# Shaping a minibinder against a bacterial isomerase

We began with a 79-residue helical minibinder that had no reliably predicted way of sitting on its target, 5-carboxymethyl-2-hydroxymuconate isomerase from Geobacteraceae. Every structure and binding effect here was inferred by computation, not observed.

The target's sequence: MNVNIISKSNVKGEVLDLLAKELPAILSGVLEIAGGKLAVLKPEQVSIAFSEASPRDVGQDIRILVLARINEHRVRAKNVHAGEILEKVVALISGSGVEYSVNVRLYFTEIGMAQHLPGAE

The starting binder: MAHLYRRLRALKRELKRQVRDSPEKMAAADELFAELRGKLDAGEPIEAMDIDQWFSGEELDGMQLALLAWAREVNRAQQ

A model of the two together, with the target as the first chain:
């Protein structure tokens, strides 16, 4: 699962650090189907890339774009999932002393994947 | 209908081949295919959730899609 977080320059670094720390568990918890015994969604399956918005960007202070593997359950529940993620993110960052606007978008698609993990057998 | 049973057996062999190093996943594969075989035998519809509930993570997505395609064909054949 790939996540892109686009943040305006006024977003505090501590808020982005908190998202990096906690968002993997939020996403895996919301998108997990209980009993996924053959393929379990785990926080370590979430990768996050951060990008700083340009001064010309239009949109919310924090934009969270989630690319996840498609299944029928996720498609049917997409707006419920987005709402749950949004609520948990807003709660998570609420202690920063700044009210940031947040947008969450879920993109479900077929994903091909390969990786090289040096030092793994 | 015979071809649907044959495809189910082939899918079971392939899944067990992919997870052979995990006794827990080998047992889970047996559970999944026993449930799907039971529904096929009974002429019951196979819902997407009957398959999707086993696959939340990022591995085995080709198998999940193949099972969903098989289930759609079963449901059509029973109407």
């Amino acid at each position: 699962m790939n996540v892109n977080i686009i943040s305006k320059s006024n977003v505090k670094g501590e808020v982005l650090d908190l998202l990096a720390k906690e968002l993997p568990a939020i996403l895996s918890g919301v998108l997990e189907i209980a009993g996924g015994k053959l393929a379990v969604l785990k926080p370590e399956q979430v990768s996050i890339a951060f990008s700083e918005a340009s001064p010309r960007d239009v949109g919310q202070d924090i934009r969270i774009l989630v690319l996840a593997r498609i299944n029928e359950h996720r498609v049917r529940a997409k707006n419920v999932h987005a709402g749950e993620i949004l609520e948990k993110v807003v709660a998570l960052i609420s202690g920063s002393g700044v009210e940031y606007s947040v947008n969450v978008r879920l993109y479900f698609t077929e994903i091909g994947m390969a990786q090289h993990l040096p030092g793994a057998e | 209908m015979a071809h649907l049973y044959r495809r189910l057996r082939a899918l079971k062999r392939e899944l067990k081949r992919q997870v052979r190093d995990s006794p827990e996943k080998m047992a889970a594969a047996d559970e999944l295919f026993a449930e799907l075989r039971g529904k096929l035998d009974a002429g019951e519809p196979i819902e997407a959730m009957d398959i999707d509930q086993w696959f939340s993570g990022e591995e085995l997505d080709g198998m999940q899609l193949a099972l969903l395609a098989w289930a759609r064909e079963v449901n059509r054949a029973q109407q």

Each mutant was built on and compared with the best design so far, which we'll call the parent. All mutations were in the binder.

## The binder's helices and the target's surface

The first mutant combined Leu32Gln in helix 2 with Gln53Gly in helix 3, where neither old residue had contacts we could trust. It was predicted to bind worse, and it still had no clear position on the target. Losing a hydrophobic side chain or putting glycine in a helix may have loosened the fold.

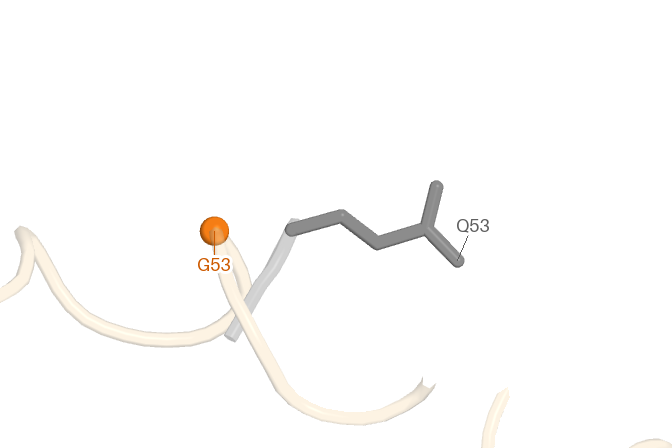
Gln53Gly, with the old binder laid onto the new pose; close-ups show old side chains in gray, new ones in orange and target residues in blue, though none is near enough here. These views use one predicted model apiece and draw its polar contacts as dashes; the discussion ignores those that don't recur across predictions.

Back on the starting design, Gln53Ala came with Ser56Val, in the loop after helix 3, again with no dependable contacts beforehand. This mutant was expected to be a stronger binder and became the parent. A defined pose emerged, with Val56 against the target's Glu32, Ile33 and Leu41 and its backbone hydrogen-bonded to that of target Ala39. Ala53 just grazed target Ile33 and Gly36. Valine plausibly supplied a hydrophobic anchor, though we can't divide the credit.

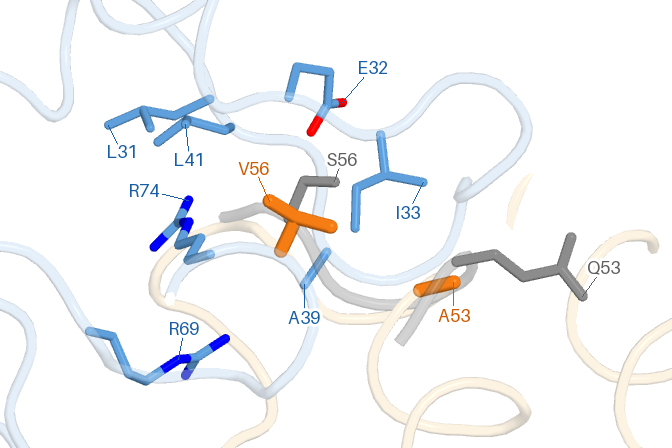
Ser56Val and Gln53Ala, with target residues including Glu32, Ile33, Ala39 and Leu41.

In helix 4, Gln64Arg replaced a glutamine that hydrogen-bonded to the target's Arg69. The mutant was predicted to bind far more tightly, and the mutation was kept. Arg64 lay against Arg69 despite their shared positive charge, and the backbone of binder Val56 gained a hydrogen bond to that same target residue. Arginines can stack their flat ends, which may have helped, but the contacts don't fully explain so large a gain.

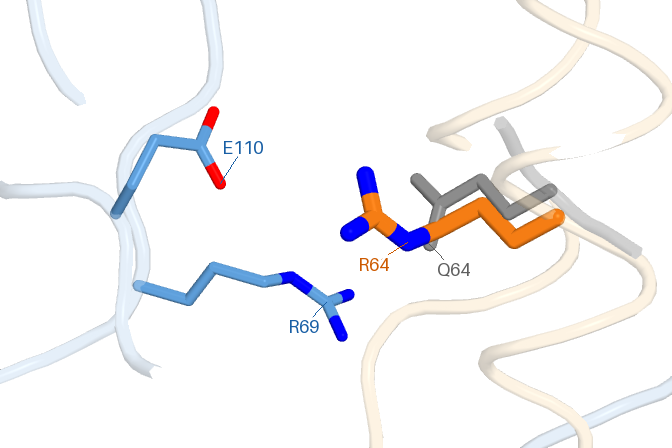
Gln64Arg, with the target's Arg69 and Glu110.

## Around the target's Leu38

Now consider Leu60Asp, at a loop leucine that rested on the target's Leu38. This one was predicted to bind more weakly. Asp60 made no lasting contact, and binder Glu58 shifted its packing from target Gln45 to Met1 and Arg69. A short, charged side chain was probably a poor partner for the nonpolar Leu38.

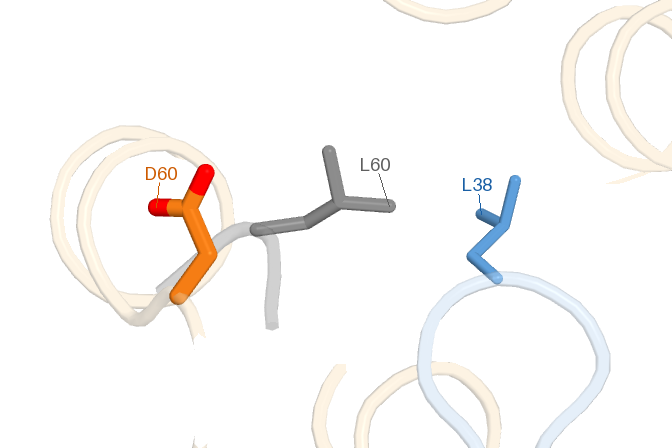
Leu60Asp, with the target's Leu38.

In the same loop, Phe55Val was paired with Glu58Gln. Phe55 had covered target Leu38 and Ala39, while Glu58 had hydrogen-bonded to the backbone of target Met1 and engaged Gln45. The result was expected to be a much weaker binder. Val55 still reached Ala39 but not Leu38, and Gln58 stayed on Gln45 but lost the bond to Met1. Either loss could have mattered.

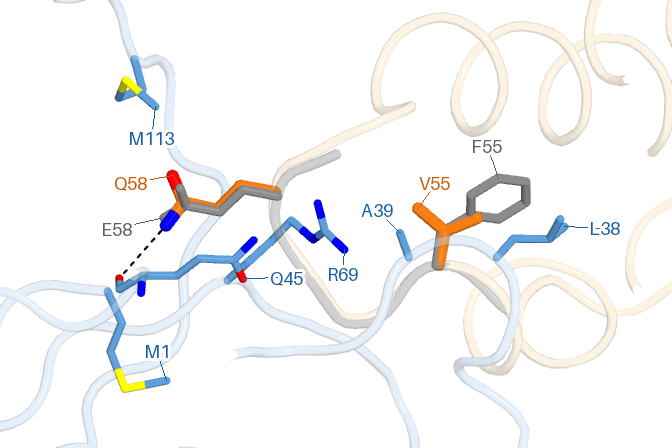
Glu58Gln and Phe55Val, with target residues including Met1, Leu38, Ala39 and Gln45.

Leu15Val and Asp52Lys changed a helix 1 leucine that touched target Leu38 and a helix 3 aspartate that touched target Asn71. This pair was predicted to bind far worse, and its placement became uncertain. Valine has less reach, and lysine may have been repelled by the target's nearby arginines, but this mutant couldn't separate those effects.

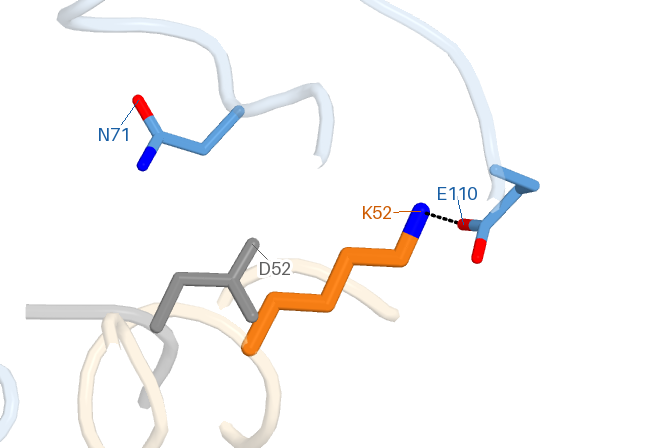
Asp52Lys, with the target's Asn71 and Glu110.

Next came Met49Gln with Phe55Lys. Met49, in helix 3, had lain along the target's Asn71, Glu72 and His73, and Phe55 over its Leu38 and Ala39. The mutant was predicted to bind much more weakly, with no trustworthy pose. Making both side chains polar probably gave up useful hydrophobic packing.

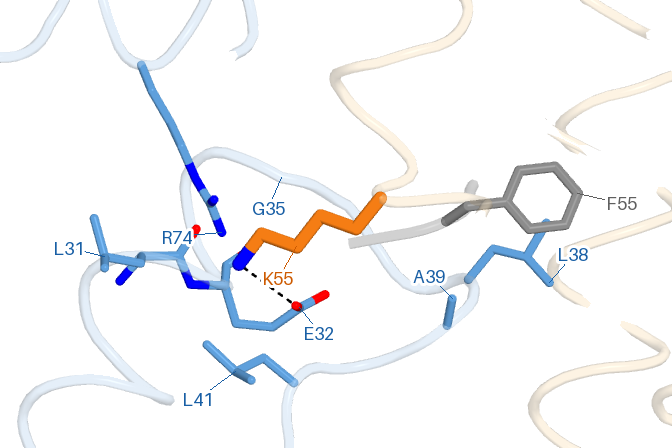
Phe55Lys, with target residues including Leu38, Ala39, Leu41 and Arg74.

Leu15Gly and Glu59Tyr altered the helix 1 contact with target Leu38 and a loop glutamate that formed a salt bridge with target Lys42. The design was expected to be a far weaker binder. Gly15 had no stable contact, and Tyr59 leaned on target Gln45 in place of the salt bridge. Binder Lys25 and Val56 also lost their hydrogen bonds to target Leu38 and Arg69, respectively, suggesting that the disturbance spread.

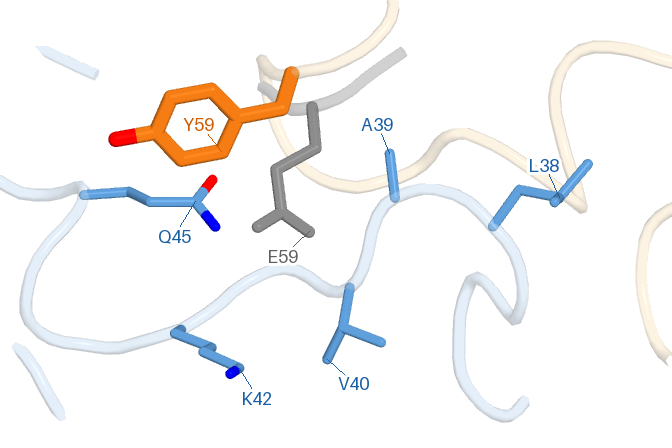
Glu59Tyr, with target residues including Leu38, Lys42 and Gln45.

## The binder's loop, opposite Ala39, Lys42 and Gln45

The parent was still the Gln64Arg design when Ala53Gln and Glu59Phe were tried. In it, Ala53 shared a backbone hydrogen bond with target Gly36, and Glu59 paired with target Lys42. The mutant was predicted to bind much worse. Gln53 preserved the backbone bond, but Phe59 only brushed target Ala39 and Gln45, and binder Glu58 no longer packed against Gln45. The missing charge pair was a likely contributor.

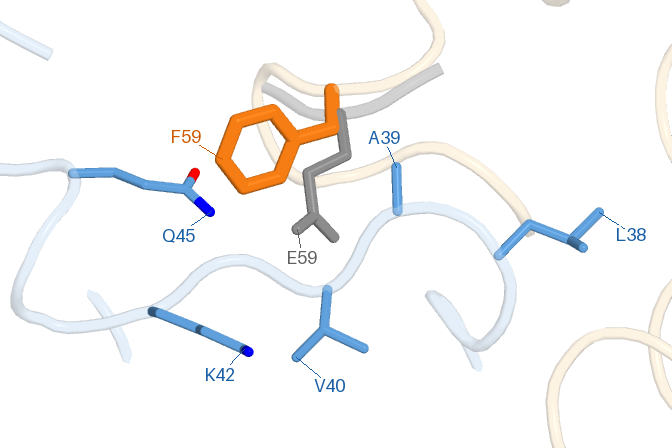
Glu59Phe, with target residues including Ala39, Lys42 and Gln45.

What about Gly57Phe with Arg64Asp? The loop glycine had made backbone hydrogen bonds to target Ala39 and Arg69, and Arg64 had rested on Arg69. This mutant was predicted to bind far more weakly, and no convincing pose remained. A bulky ring may not have fitted where glycine did, or aspartate may have been too short to replace arginine's packing, despite its complementary charge.

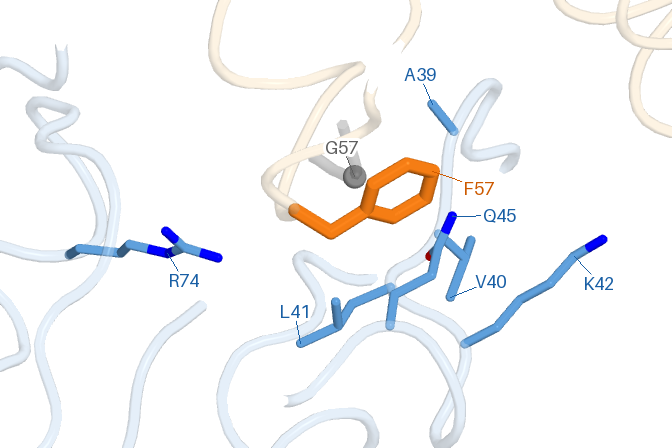
Gly57Phe, with target residues including Ala39, Val40, Leu41 and Lys42.

Glu58Ser, on its own, changed the residue that linked the target's Met1 and Gln45. It was expected to be a much weaker binder and could no longer be placed reliably. Serine presumably lacked the reach, and perhaps the charge, to engage the start of the target chain.

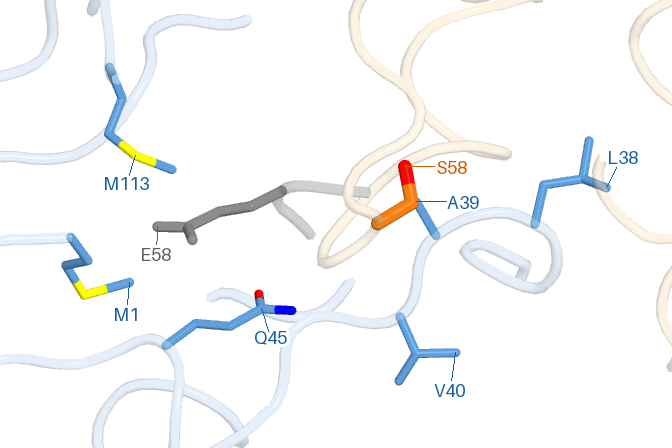
Glu58Ser, laid onto the parent's pose, with target residues including Met1, Gln45 and Met113.

Ala53Glu with Glu59Phe revisited the backbone bond to target Gly36 and the salt bridge to target Lys42. The combination was predicted to bind far worse. Glu53 kept the bond, Phe59 skimmed target Ala39, Gln45 and Gln115, and binder Glu58 again lost its packing on Gln45. Two similar results cast suspicion on Glu59Phe, although it was never tried alone.

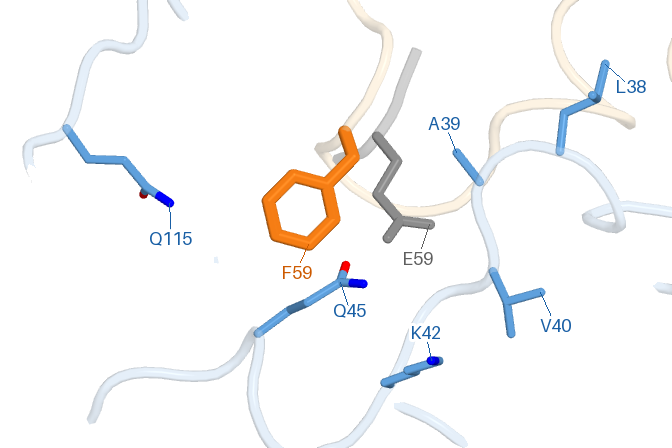
Glu59Phe, with target residues including Ala39, Lys42, Gln45 and Gln115.

## The contacts at the target's Leu38 and Asn71

In helix 2, Ala28Leu enlarged a residue that sat against target Lys37 and Leu38. The mutant was predicted to bind about as well as the parent, and it wasn't kept. Leu28 also reached target Gly36, and binder Val56 picked up Lys37. There was apparently room for a larger side chain, but little to gain from it.

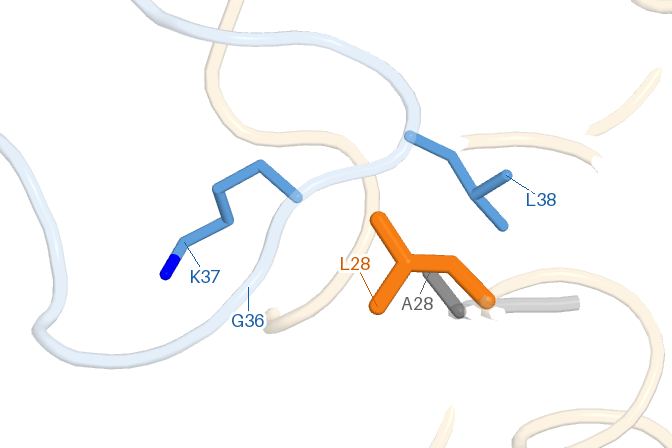
Ala28Leu, with the target's Gly36, Lys37 and Leu38.

Then Asp52Lys appeared alone, at the aspartate beside target Asn71. It was predicted to bind much more weakly, again without a dependable pose. So this mutation didn't need Leu15Val to do harm, probably because it put a positive charge near the target's Arg69.

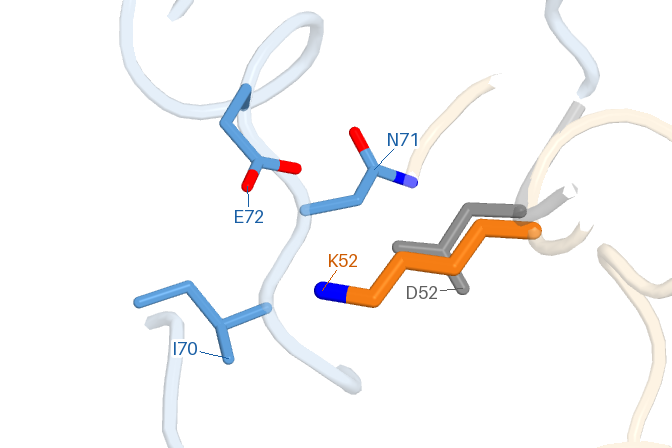
Asp52Lys, with the target's Ile70, Asn71 and Glu72.

Leu60Val shortened the loop leucine that met target Leu38. This design was expected to be a far weaker binder. Val60 had no consistent contact, and binder Lys25, Val56 and Glu58 all lost interactions. With aspartate also falling short here, leucine's length and shape seemed to matter more than hydrophobicity alone. Valine's branching close to the backbone may also have strained the loop.

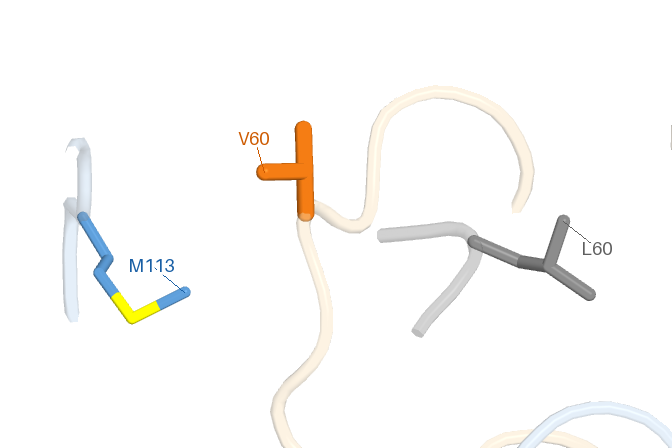
Leu60Val, with the old binder laid onto the new pose and the target's Met113.

Phe55Leu exchanged the ring over target Leu38 and Ala39 for an aliphatic side chain. The mutant was predicted to bind worse. Yet Leu55 retained both partners and the backbone hydrogen bond to target Arg69, so the contacts don't account for the result. Perhaps the broad ring covered this surface more fully than leucine, valine or lysine could.

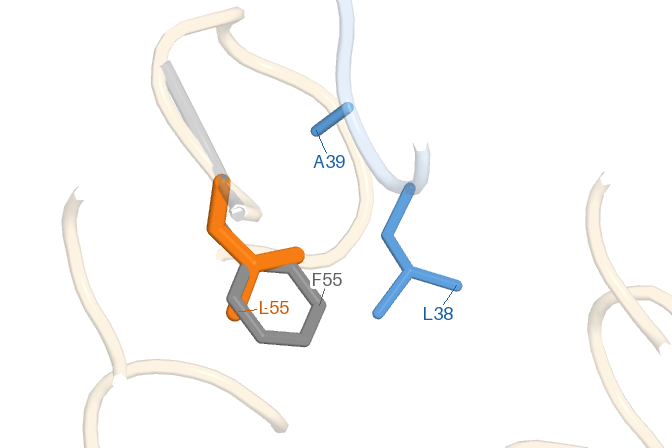
Phe55Leu, with the target's Leu38 and Ala39.

## The binder's loop and helix 3

Glu58Lys and Glu59Ile replaced neighboring glutamates, one engaging the target's Met1 and Gln45 and the other its Lys42. The mutant was predicted to bind far more weakly and had no settled pose. Turning this acidic stretch positive probably made it a poor match for Lys42 and the target's amino terminus.

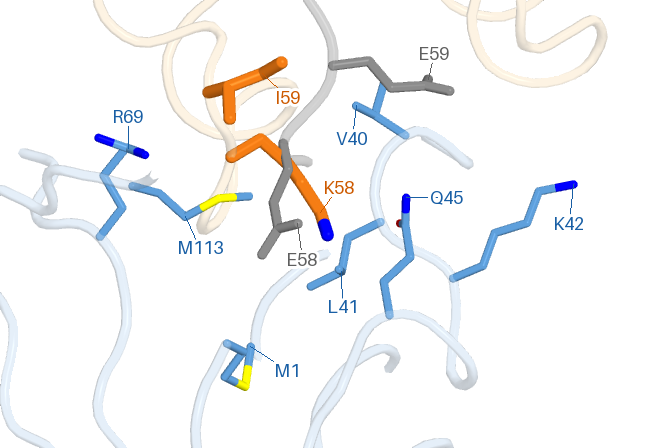
Glu58Lys and Glu59Ile, with target residues including Met1, Lys42 and Gln45.

Asp52Glu and Val56Ile each added a carbon, one to the aspartate by target Asn71 and the other to the valine on target Glu32, Ile33 and Leu41. This mutant was predicted to bind more tightly, and both mutations were kept. Glu52 traded the Asn71 contact for a salt bridge with target Arg69. Ile56 held valine's packing partners and the bond to target Ala39, though not the one to Arg69, while binder Glu58 gained contact with target Met113. The longer acid's reach, a snugger hydrophobic fit, or both may have been responsible.

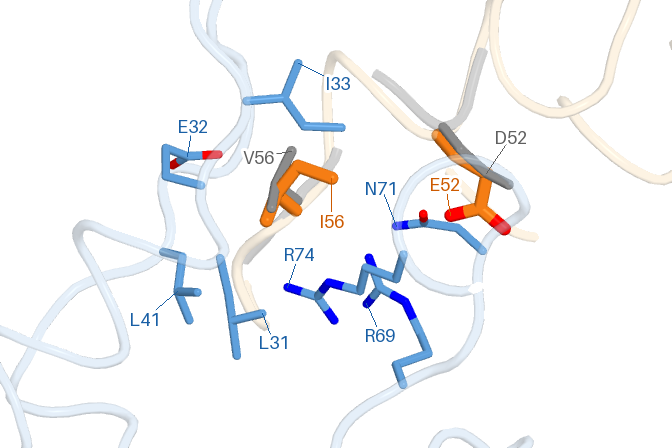
Val56Ile and Asp52Glu, with target residues including Glu32, Ile33, Leu41, Arg69 and Asn71.

## The interface as a whole

That last mutant was the best design overall. It carried Asp52Glu, Gln53Ala, Ser56Ile and Gln64Arg, had a confidently modelled interface, and was predicted to bind far better than the start.

Its sequence: MAHLYRRLRALKRELKRQVRDSPEKMAAADELFAELRGKLDAGEPIEAMDIEAWFIGEELDGMRLALLAWAREVNRAQQ

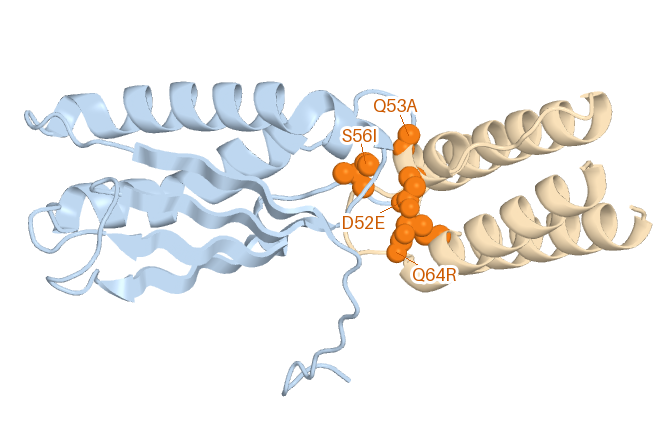
The final complex, with the target in pale blue, the binder in pale orange and side chains that differ from the start as orange spheres.

So what did this target want? The predictions favored a binder that laid the backbone of residues 54 to 57 along the target's Leu38 and Ala39. They also favored surrounding Leu38, as binder Leu15, Lys25, Ala28, Leu32, Trp54, Phe55 and Leu60 did. Of the side chains tried, the preferred ones were an aromatic ring at 55, a branched hydrophobic group at 56 and leucine at 60. Met49 and Gly57 looked worth keeping too, though neither was changed alone.

Around that center, the predictions favored acids on the binder: Glu58 toward the target's Met1 and Gln45, Glu59 toward its Lys42, and Glu52 and Asp61 toward its Arg69. Binder Arg64 was preferred beside Arg69 despite the like charge. The changes to avoid were a positive charge at 52, loss of the glutamate at 58 and probably at 59, and smaller side chains at 55 or 60, even hydrophobic ones.